Side-chain changes in a nanobody modelled against phosphoribosyl-AMP cyclohydrolase

The target was a bacterial phosphoribosyl-AMP cyclohydrolase, an enzyme of histidine biosynthesis, and the binder was a nanobody. All structures and effects on binding described here were computed rather than measured.

Target sequence: MRPDFERNGGLIRVIAQDAVTYEVLMDAFMSEEAFDETMRTGRVVYYSRSRMRIWRKGEESGHVQLVRSIRINCNRDALLILVEQVGLAACHDGYRSCYYREITDDGWKVISERVFDPQVVYGKKGT

Starting nanobody sequence: DVQLQASGGGSVQAGGSLRLSCVASQNLDDFRVIGWYRQVPGSQRERVALILANYIDYAGSVEGRFTISRDNAKNSIYLQMNNLKPEDSAVYYCRAVGDNEYWGQGTQVTVSS

Predicted structure:
């Protein structure tokens, strides 16, 4: 059974979840080409809608996501991938999870600590 | 280093069956991806069947006719090929991917009309 890429214009949603803690780390999109590369390598590959191209997460930083299990939703248009997140952080902002803000009585609050400084990894000269 | 030993190829009439085997030199659980590719002369290797974790993916041309399986106790990967067609003739390679990518030496499958 392959995902239904035609249902949503060539893309499916992917949720990456920590295979050990079950923390939801991030969500993004996958084209059929990205899915096929994920199958070939065992590393999660996405499609960046903003850059309109394949996105090999962690290719530069080494912060790859190693596939441990794949689940598909009932419509076959989304995947839940249980991953081993290399380098501890899934989020470009330096947090383990992209879901690092929680709504509280006082508004949105950051609820986790950074595991790296994104200016050191991405935003300085020699990124 | 990892060794993959492929076997089980041969000649068969169209409509026949073959079972390919690939023995790894270590536990199959060390690999994230295991599978089979095939190649005809002058072409690139093409995917036949892959196992990634709990997911199995087949090339459309073989779906319903071929079955990939594994036996962890024997460190072995299998490809059961049923209802073989002349266009299935190729060298079949097993593949395993962990920290590195490893290939078997290949086994020839020839299907006669």
């Amino acid at each position: 059974m392959r995902p239904d890429f035609e249902r949503n214009g060539g893309l499916i949603r992917v949720i990456a979840q920590d295979a050990v803690t079950y923390e939801v780390l991030m969500d993004a999109f996958m084209s059929e080409e990205a899915f096929d590369e994920t199958m070939r390598t065992g590393r999660v590959v996405y499609y960046s809608r903003s850059r309109m191209r394949i996105w090999r997460k962690g290719e530069e930083s080494g912060h790859v996501q190693l596939v441990r299990s794949i689940r598909i939703n009932c419509n076959r248009d989304a995947l839940l991938i249980l991953v081993e997140q290399v380098g501890l952080a899934a989020c470009h902002d330096g947090y383990r999870s992209c879901y690092y803000r929680e709504i509280t009585d006082d508004g949105w609050k950051v609820i986790s600590e950074r595991v790296f400084d994104p200016q050191v990894v991405y935003g300085k000269k020699g990124t | 280093d990892v060794q993959l030993q492929a076997s089980g190829g041969g000649s068969v009439q169209a409509g026949g069956s073959l079972r390919l085997s690939c023995v790894a030199s270590q536990n199959l659980d060390d690999f994230r991806v295991i599978g089979w590719y095939r190649q005809v002369p002058g072409s690139q290797r093409e995917r036949v069947a892959l196992i990634l974790a709990n997911y199995i993916d087949y090339a459309g041309s073989v779906e319903g006719r071929f079955t990939i399986s594994r036996d962890n106790a024997k460190n072995s990967i299998y490809l059961q090929m049923n209802n073989l067609k002349p266009e299935d003739s190729a060298v079949y390679y097993c593949r395993a991917v962990g920290d590195n990518e490893y290939w078997g030496q290949g086994t020839q499958v020839t299907v006669s009309s």

Residues are numbered sequentially along each chain, not by an antibody scheme. The site comprised the target's N-terminus (M1 to P3), a helix running through E32 to T41, the following loop (G42, R43) and a strand (L66 to I70). The starting binder approached mainly through CDR2, with further contacts from R32 in CDR1 and R95 in CDR3. Each variant was compared with the best design so far, called the template.

(1) The L50S/N54K/D57E variant, altered in CDR2, was predicted to associate with the target less readily than the template. S50 lost the leucine's contact with target M39, and K54 lost the asparagine's hydrogen bonds to target S69 and the I70 backbone. E57 kept the salt bridge to target R2. The lost contacts offered a plausible explanation, but no single change could be blamed.

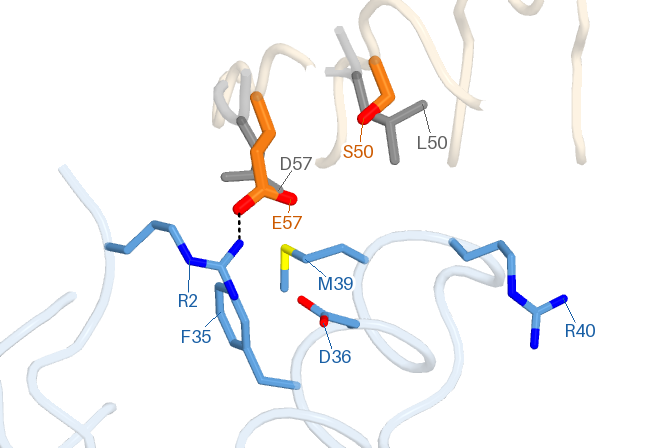
D57E and L50S near target R2, F35, D36, M39 and R40, with old side chains gray, new ones orange and target residues blue. Throughout, dashed lines are the polar contacts of just the one model drawn; some don't hold up in repeat predictions, and the text doesn't count them.

(2) Given L50F, the variant was expected to fall far short of the template. Leucine had rested against target M39, whereas with phenylalanine the complex could not be modelled reliably. The rigid ring may have been too bulky for this space.

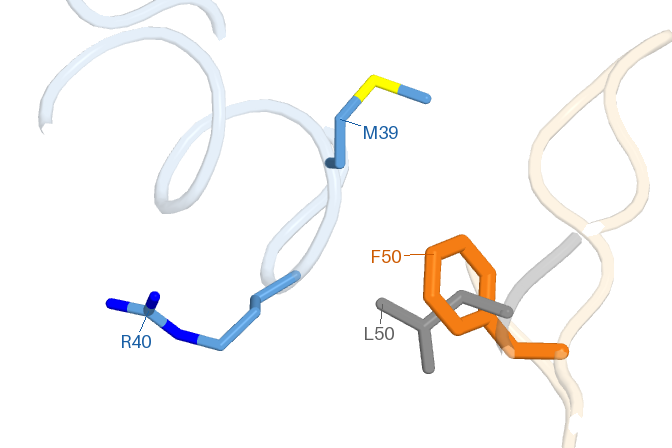
L50F beside target M39 and R40.

(3) With R32M in CDR1, engagement of the target was predicted to be roughly preserved. Arginine had hydrogen-bonded to the target's T41 backbone and touched L66, but lay near the similarly charged R43. Methionine simply leaned on target G42. The lost bond and the relieved repulsion may have cancelled, and the template kept R32.

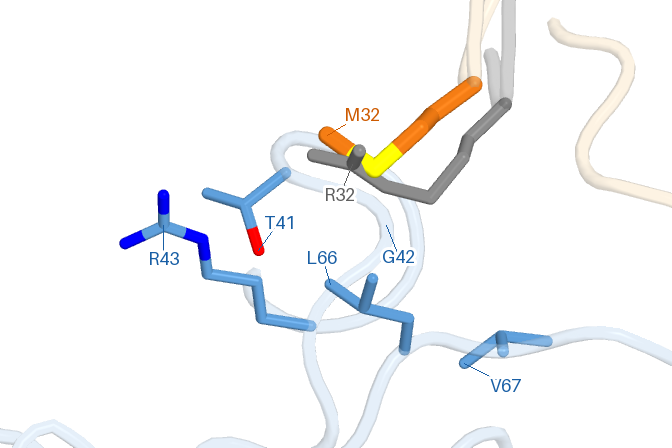
R32M among target T41, G42, R43, L66 and V67.

(4) R32F/A53D/D57Q greatly reduced predicted binding. The replaced residues had met the target at the T41 backbone, R68 and R2, respectively. No dependable arrangement of the complex emerged, so neither the new contacts nor the individual effects could be assessed.

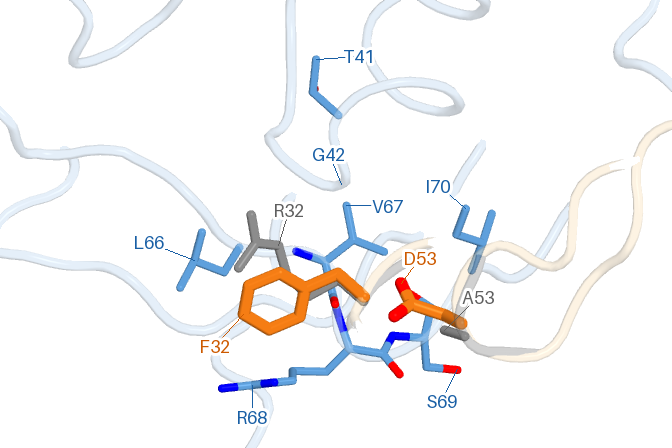
R32F and A53D laid onto the earlier design's pose, near target T41, G42 and L66 to I70.

(5) V33N/G98T/N100D produced weaker computed binding. In CDR1, valine had only grazed target M39 to G42, while asparagine hydrogen-bonded to the M39 and R40 backbone. CDR3 positions 98 and 100 made no lasting target contact before or after, although binder D99 gained a salt bridge to target R43. These apparent gains did not explain the decline.

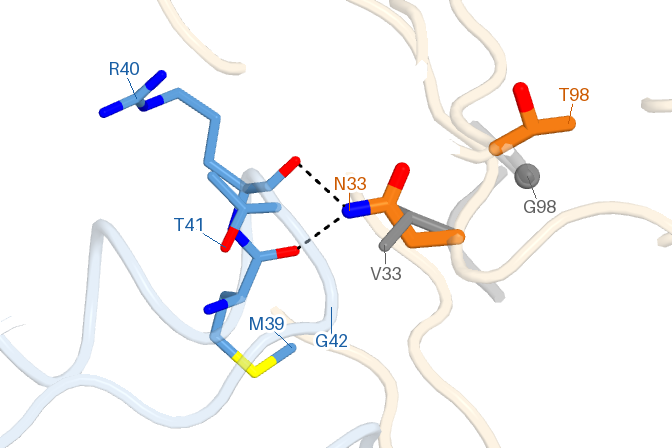
V33N and G98T with target M39, R40, T41 and G42.

(6) The V97G variant was predicted to associate more readily than the template, and replaced it. This CDR3 valine had merely brushed target R40 and T41, and glycine made no persistent contact. Binder D99 gained a salt bridge to target R43, while binder L52 lost touch with I70. Glycine may have let the loop settle more favorably, since the salt bridge had also appeared in the preceding, unsuccessful variant and seemed an insufficient explanation.

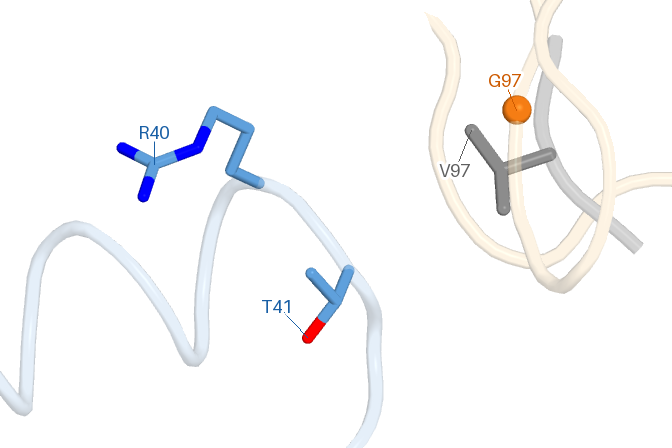
V97G near target R40 and T41.

(7) Given R95Q, the variant was expected to fall short of the template. Glutamine retained the hydrogen bond to the target's R40 backbone but not the arginine's packing against that residue. Binder Y37 and E101 gained contacts with R40, including a salt bridge from E101, while binder L52 lost target G42 and binder N54 lost S69. The cost in CDR2 may have outweighed these gains.

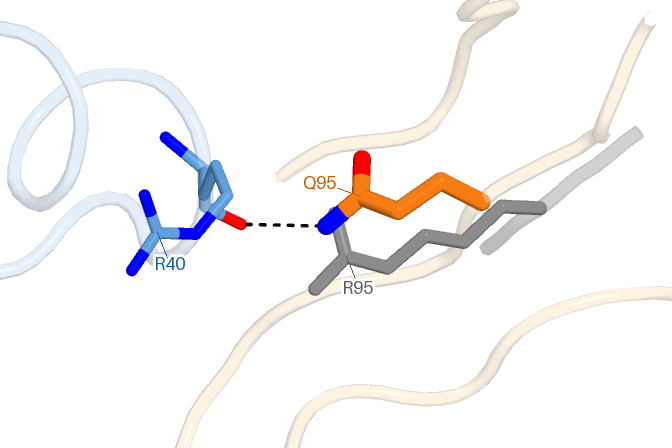
R95Q beside target R40.

(8) With V33H, predicted engagement was severely impaired. In this template, valine lay against target M39 and T41. Histidine hydrogen-bonded to the R40 backbone and touched R40 and T41, but neighboring binder R32 lost its bond to T41 and its contact with G42. The larger ring probably disturbed the fit of CDR1.

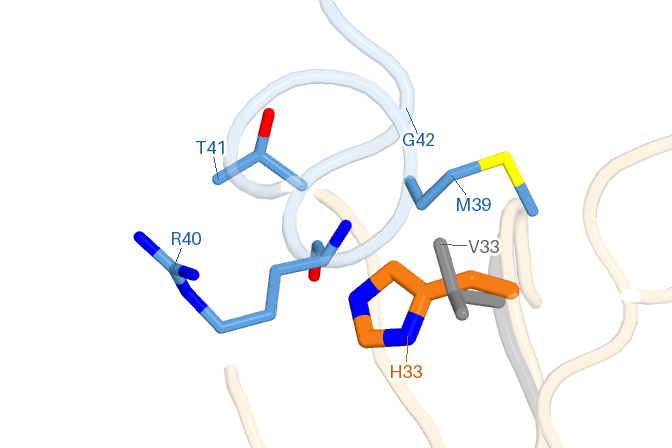
V33H against target M39, R40, T41 and G42.

(9) L50S, made alone, reduced predicted binding. As in the first variant, serine failed to maintain the contact with target M39. A small polar group was presumably a poor substitute for leucine against the nonpolar methionine side chain.

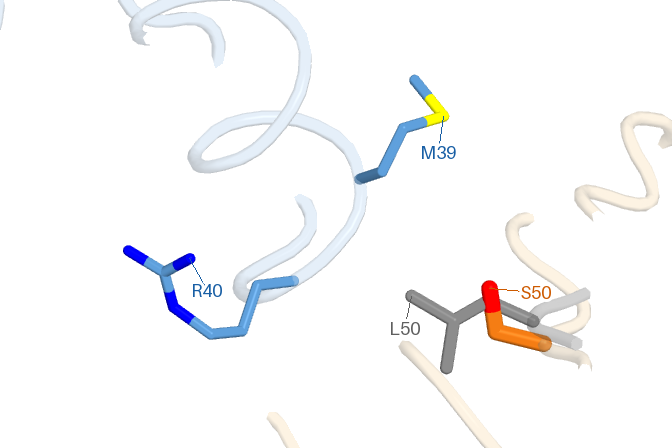
L50S beside target M39 and R40.

(10) D57L produced much weaker computed binding. Aspartate had paired with target R2, despite lying near the acidic D36. Leucine instead lay against target R2, F35 and M39, and binder R47 gained a salt bridge to D36. These additions apparently did not compensate for the lost pairing with R2.

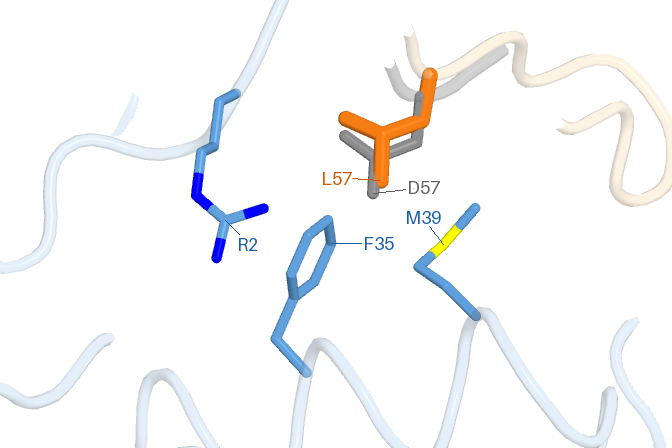
D57L among target R2, F35 and M39.

(11) The N54T variant was predicted to associate less readily than the template. Asparagine had hydrogen-bonded to target S69 and the I70 backbone, whereas threonine made no stable contact, and binder A53 also parted from target R68. Although polar, threonine probably lacked the reach and geometry that the amide offered this strand.

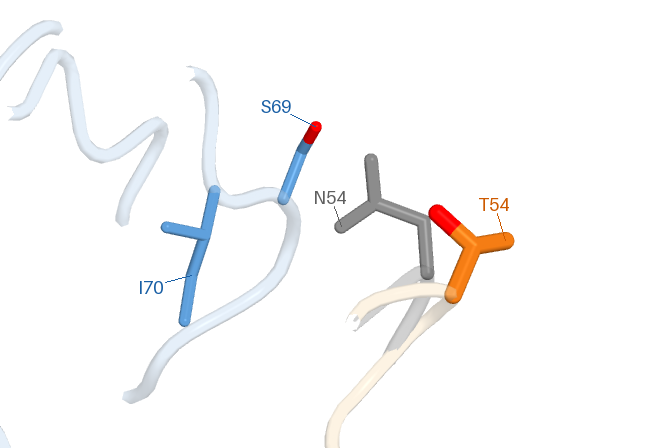
N54T near target S69 and I70.

(12) Given V33L/N54W/R95Q, the variant was expected to fall well below the template. The changes affected residues facing the target's helix end and strand, and no credible bound structure was obtained. Added bulk at 33 and loss of the amide at 54 were both plausible causes, and R95Q had been unfavorable alone.

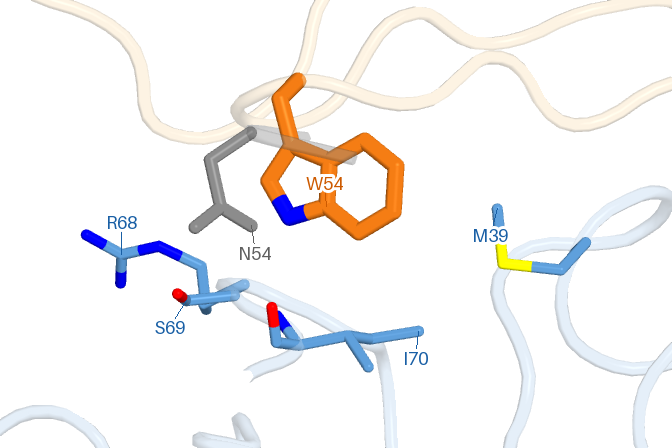
N54W with target M39, R68, S69 and I70.

(13) With D57N, engagement was predicted to be strongly impaired, and the binder's placement became uncertain. Asparagine has nearly the shape of aspartate but no charge for a salt bridge to target R2. This suggested that, in this template, the attraction was worth more than relief from the nearby target D36.

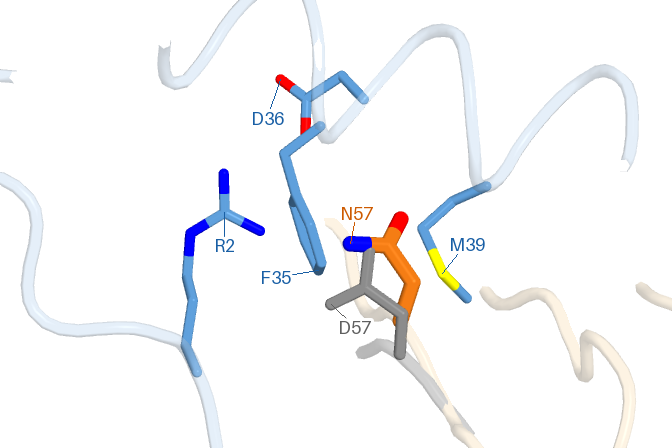
D57N near target R2, F35, D36 and M39.

(14) L52K sharply reduced predicted binding. This CDR2 leucine had nestled among target M39, G42 and V67, between helix and strand. The lysine variant gave no trustworthy complex, plausibly because burying a charge in such nonpolar surroundings is costly.

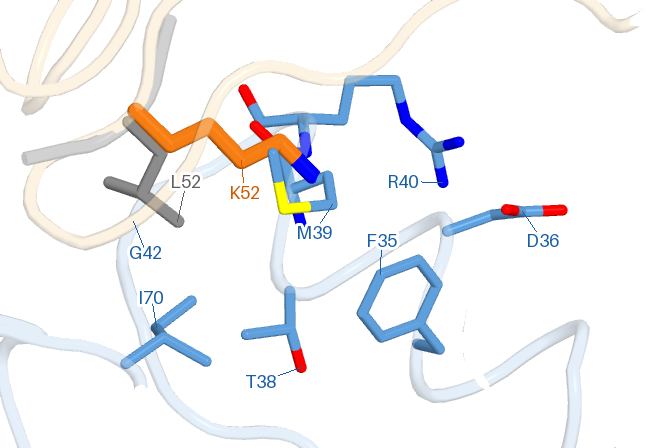
L52K laid onto the earlier design's pose, with target residues including T38, M39, G42 and I70.

(15) V33T produced tighter computed binding, and the variant became the template. Where valine had touched target M39 and T41, threonine lay against R40 and hydrogen-bonded to its backbone. Asparagine and histidine had also bonded there without an overall gain, so the advantage probably lay in adding a hydroxyl while keeping valine's compact, branched shape.

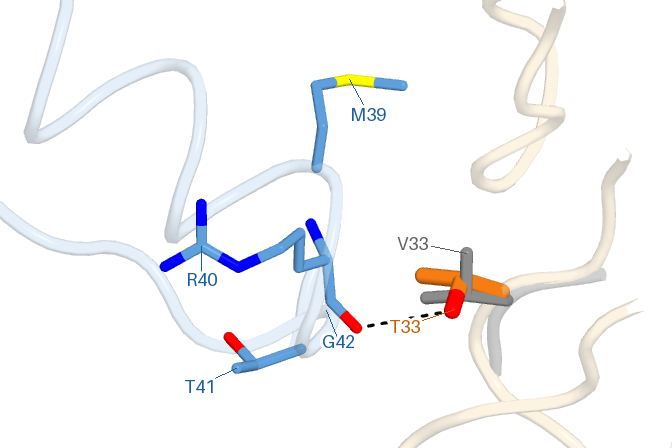
V33T against target M39, R40, T41 and G42.

(16) The L50I/D57Y/R95Q variant was predicted to associate more readily than the template, and was carried forward. I50 preserved the contact with target M39, and Q95 kept both packing and backbone bonding at R40. Y57 exchanged the R2 salt bridge for contact with target R2, F35 and M39. In the binder's framework, Y37 reached target R40, while R47 left the vicinity of R2, paired with E32 and touched F35. Tyrosine's broad ring may have covered this surface better than leucine had, but the gain could be credited only to the combination, particularly as R95Q alone had been unfavorable.

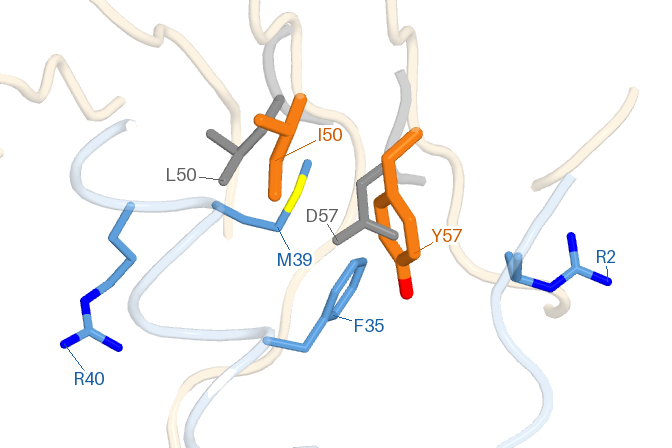
D57Y and L50I with target R2, F35, M39 and R40.

(17) Given N54E, the variant was expected to fall far short of the template. Glutamate lost the hydrogen bonds to target S69 and I70 and found no lasting partner. Binder R47 also shifted from target E32, F35 and D36 to M39. Unlike an amide, a carboxylate cannot donate hydrogen bonds, which may have made it unsuitable for the strand.

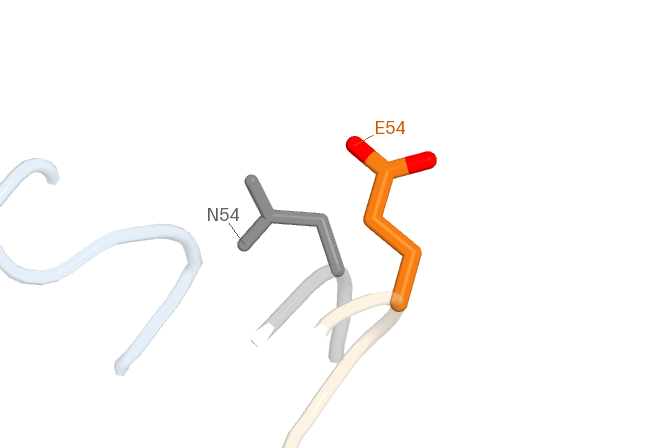
N54E with the old binder laid onto the new pose, where no target residue is close enough to be drawn.

The best design overall was variant 16, which carried V33T/L50I/D57Y/R95Q/V97G. It had a confidently modelled interface and was predicted to bind far better than the starting nanobody.

Final nanobody sequence: DVQLQASGGGSVQAGGSLRLSCVASQNLDDFRTIGWYRQVPGSQRERVAIILANYIYYAGSVEGRFTISRDNAKNSIYLQMNNLKPEDSAVYYCQAGGDNEYWGQGTQVTVSS

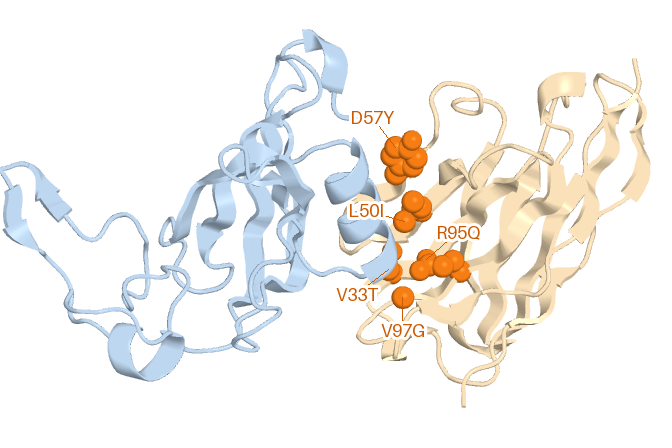
The whole final complex, with the target pale blue, the binder pale orange and side chains that differ from the start shown as orange spheres.

The predictions favored nonpolar cover for target M39 and F35, flanked by well-placed polar groups. Binder position 50 suited a medium-sized aliphatic residue, leucine or isoleucine, and L52 filled the space between helix and strand, with Y55 covering F35, M39 and I70. The strand favored asparagine at binder position 54. The helix end favored a compact hydrogen-bond donor, threonine, at 33, which in the final model bonded to the M39 backbone. Binder Y37, Q95, E101 and W103 surrounded target R40, and binder R47 paired with target E32 and D36. Glycine was preferred to valine at 97, while 32 tolerated methionine.

Position 57 depended on context. Aspartate was preferred to leucine or asparagine, and tyrosine was favored in the company of I50 and Q95, in a design where binder E63 supplied the salt bridge to target R2. The predictions argued against serine or phenylalanine at 50, lysine at 52, histidine at 33, replacing N54, and making R95Q alone. Additional contacts did not by themselves ensure better predicted binding.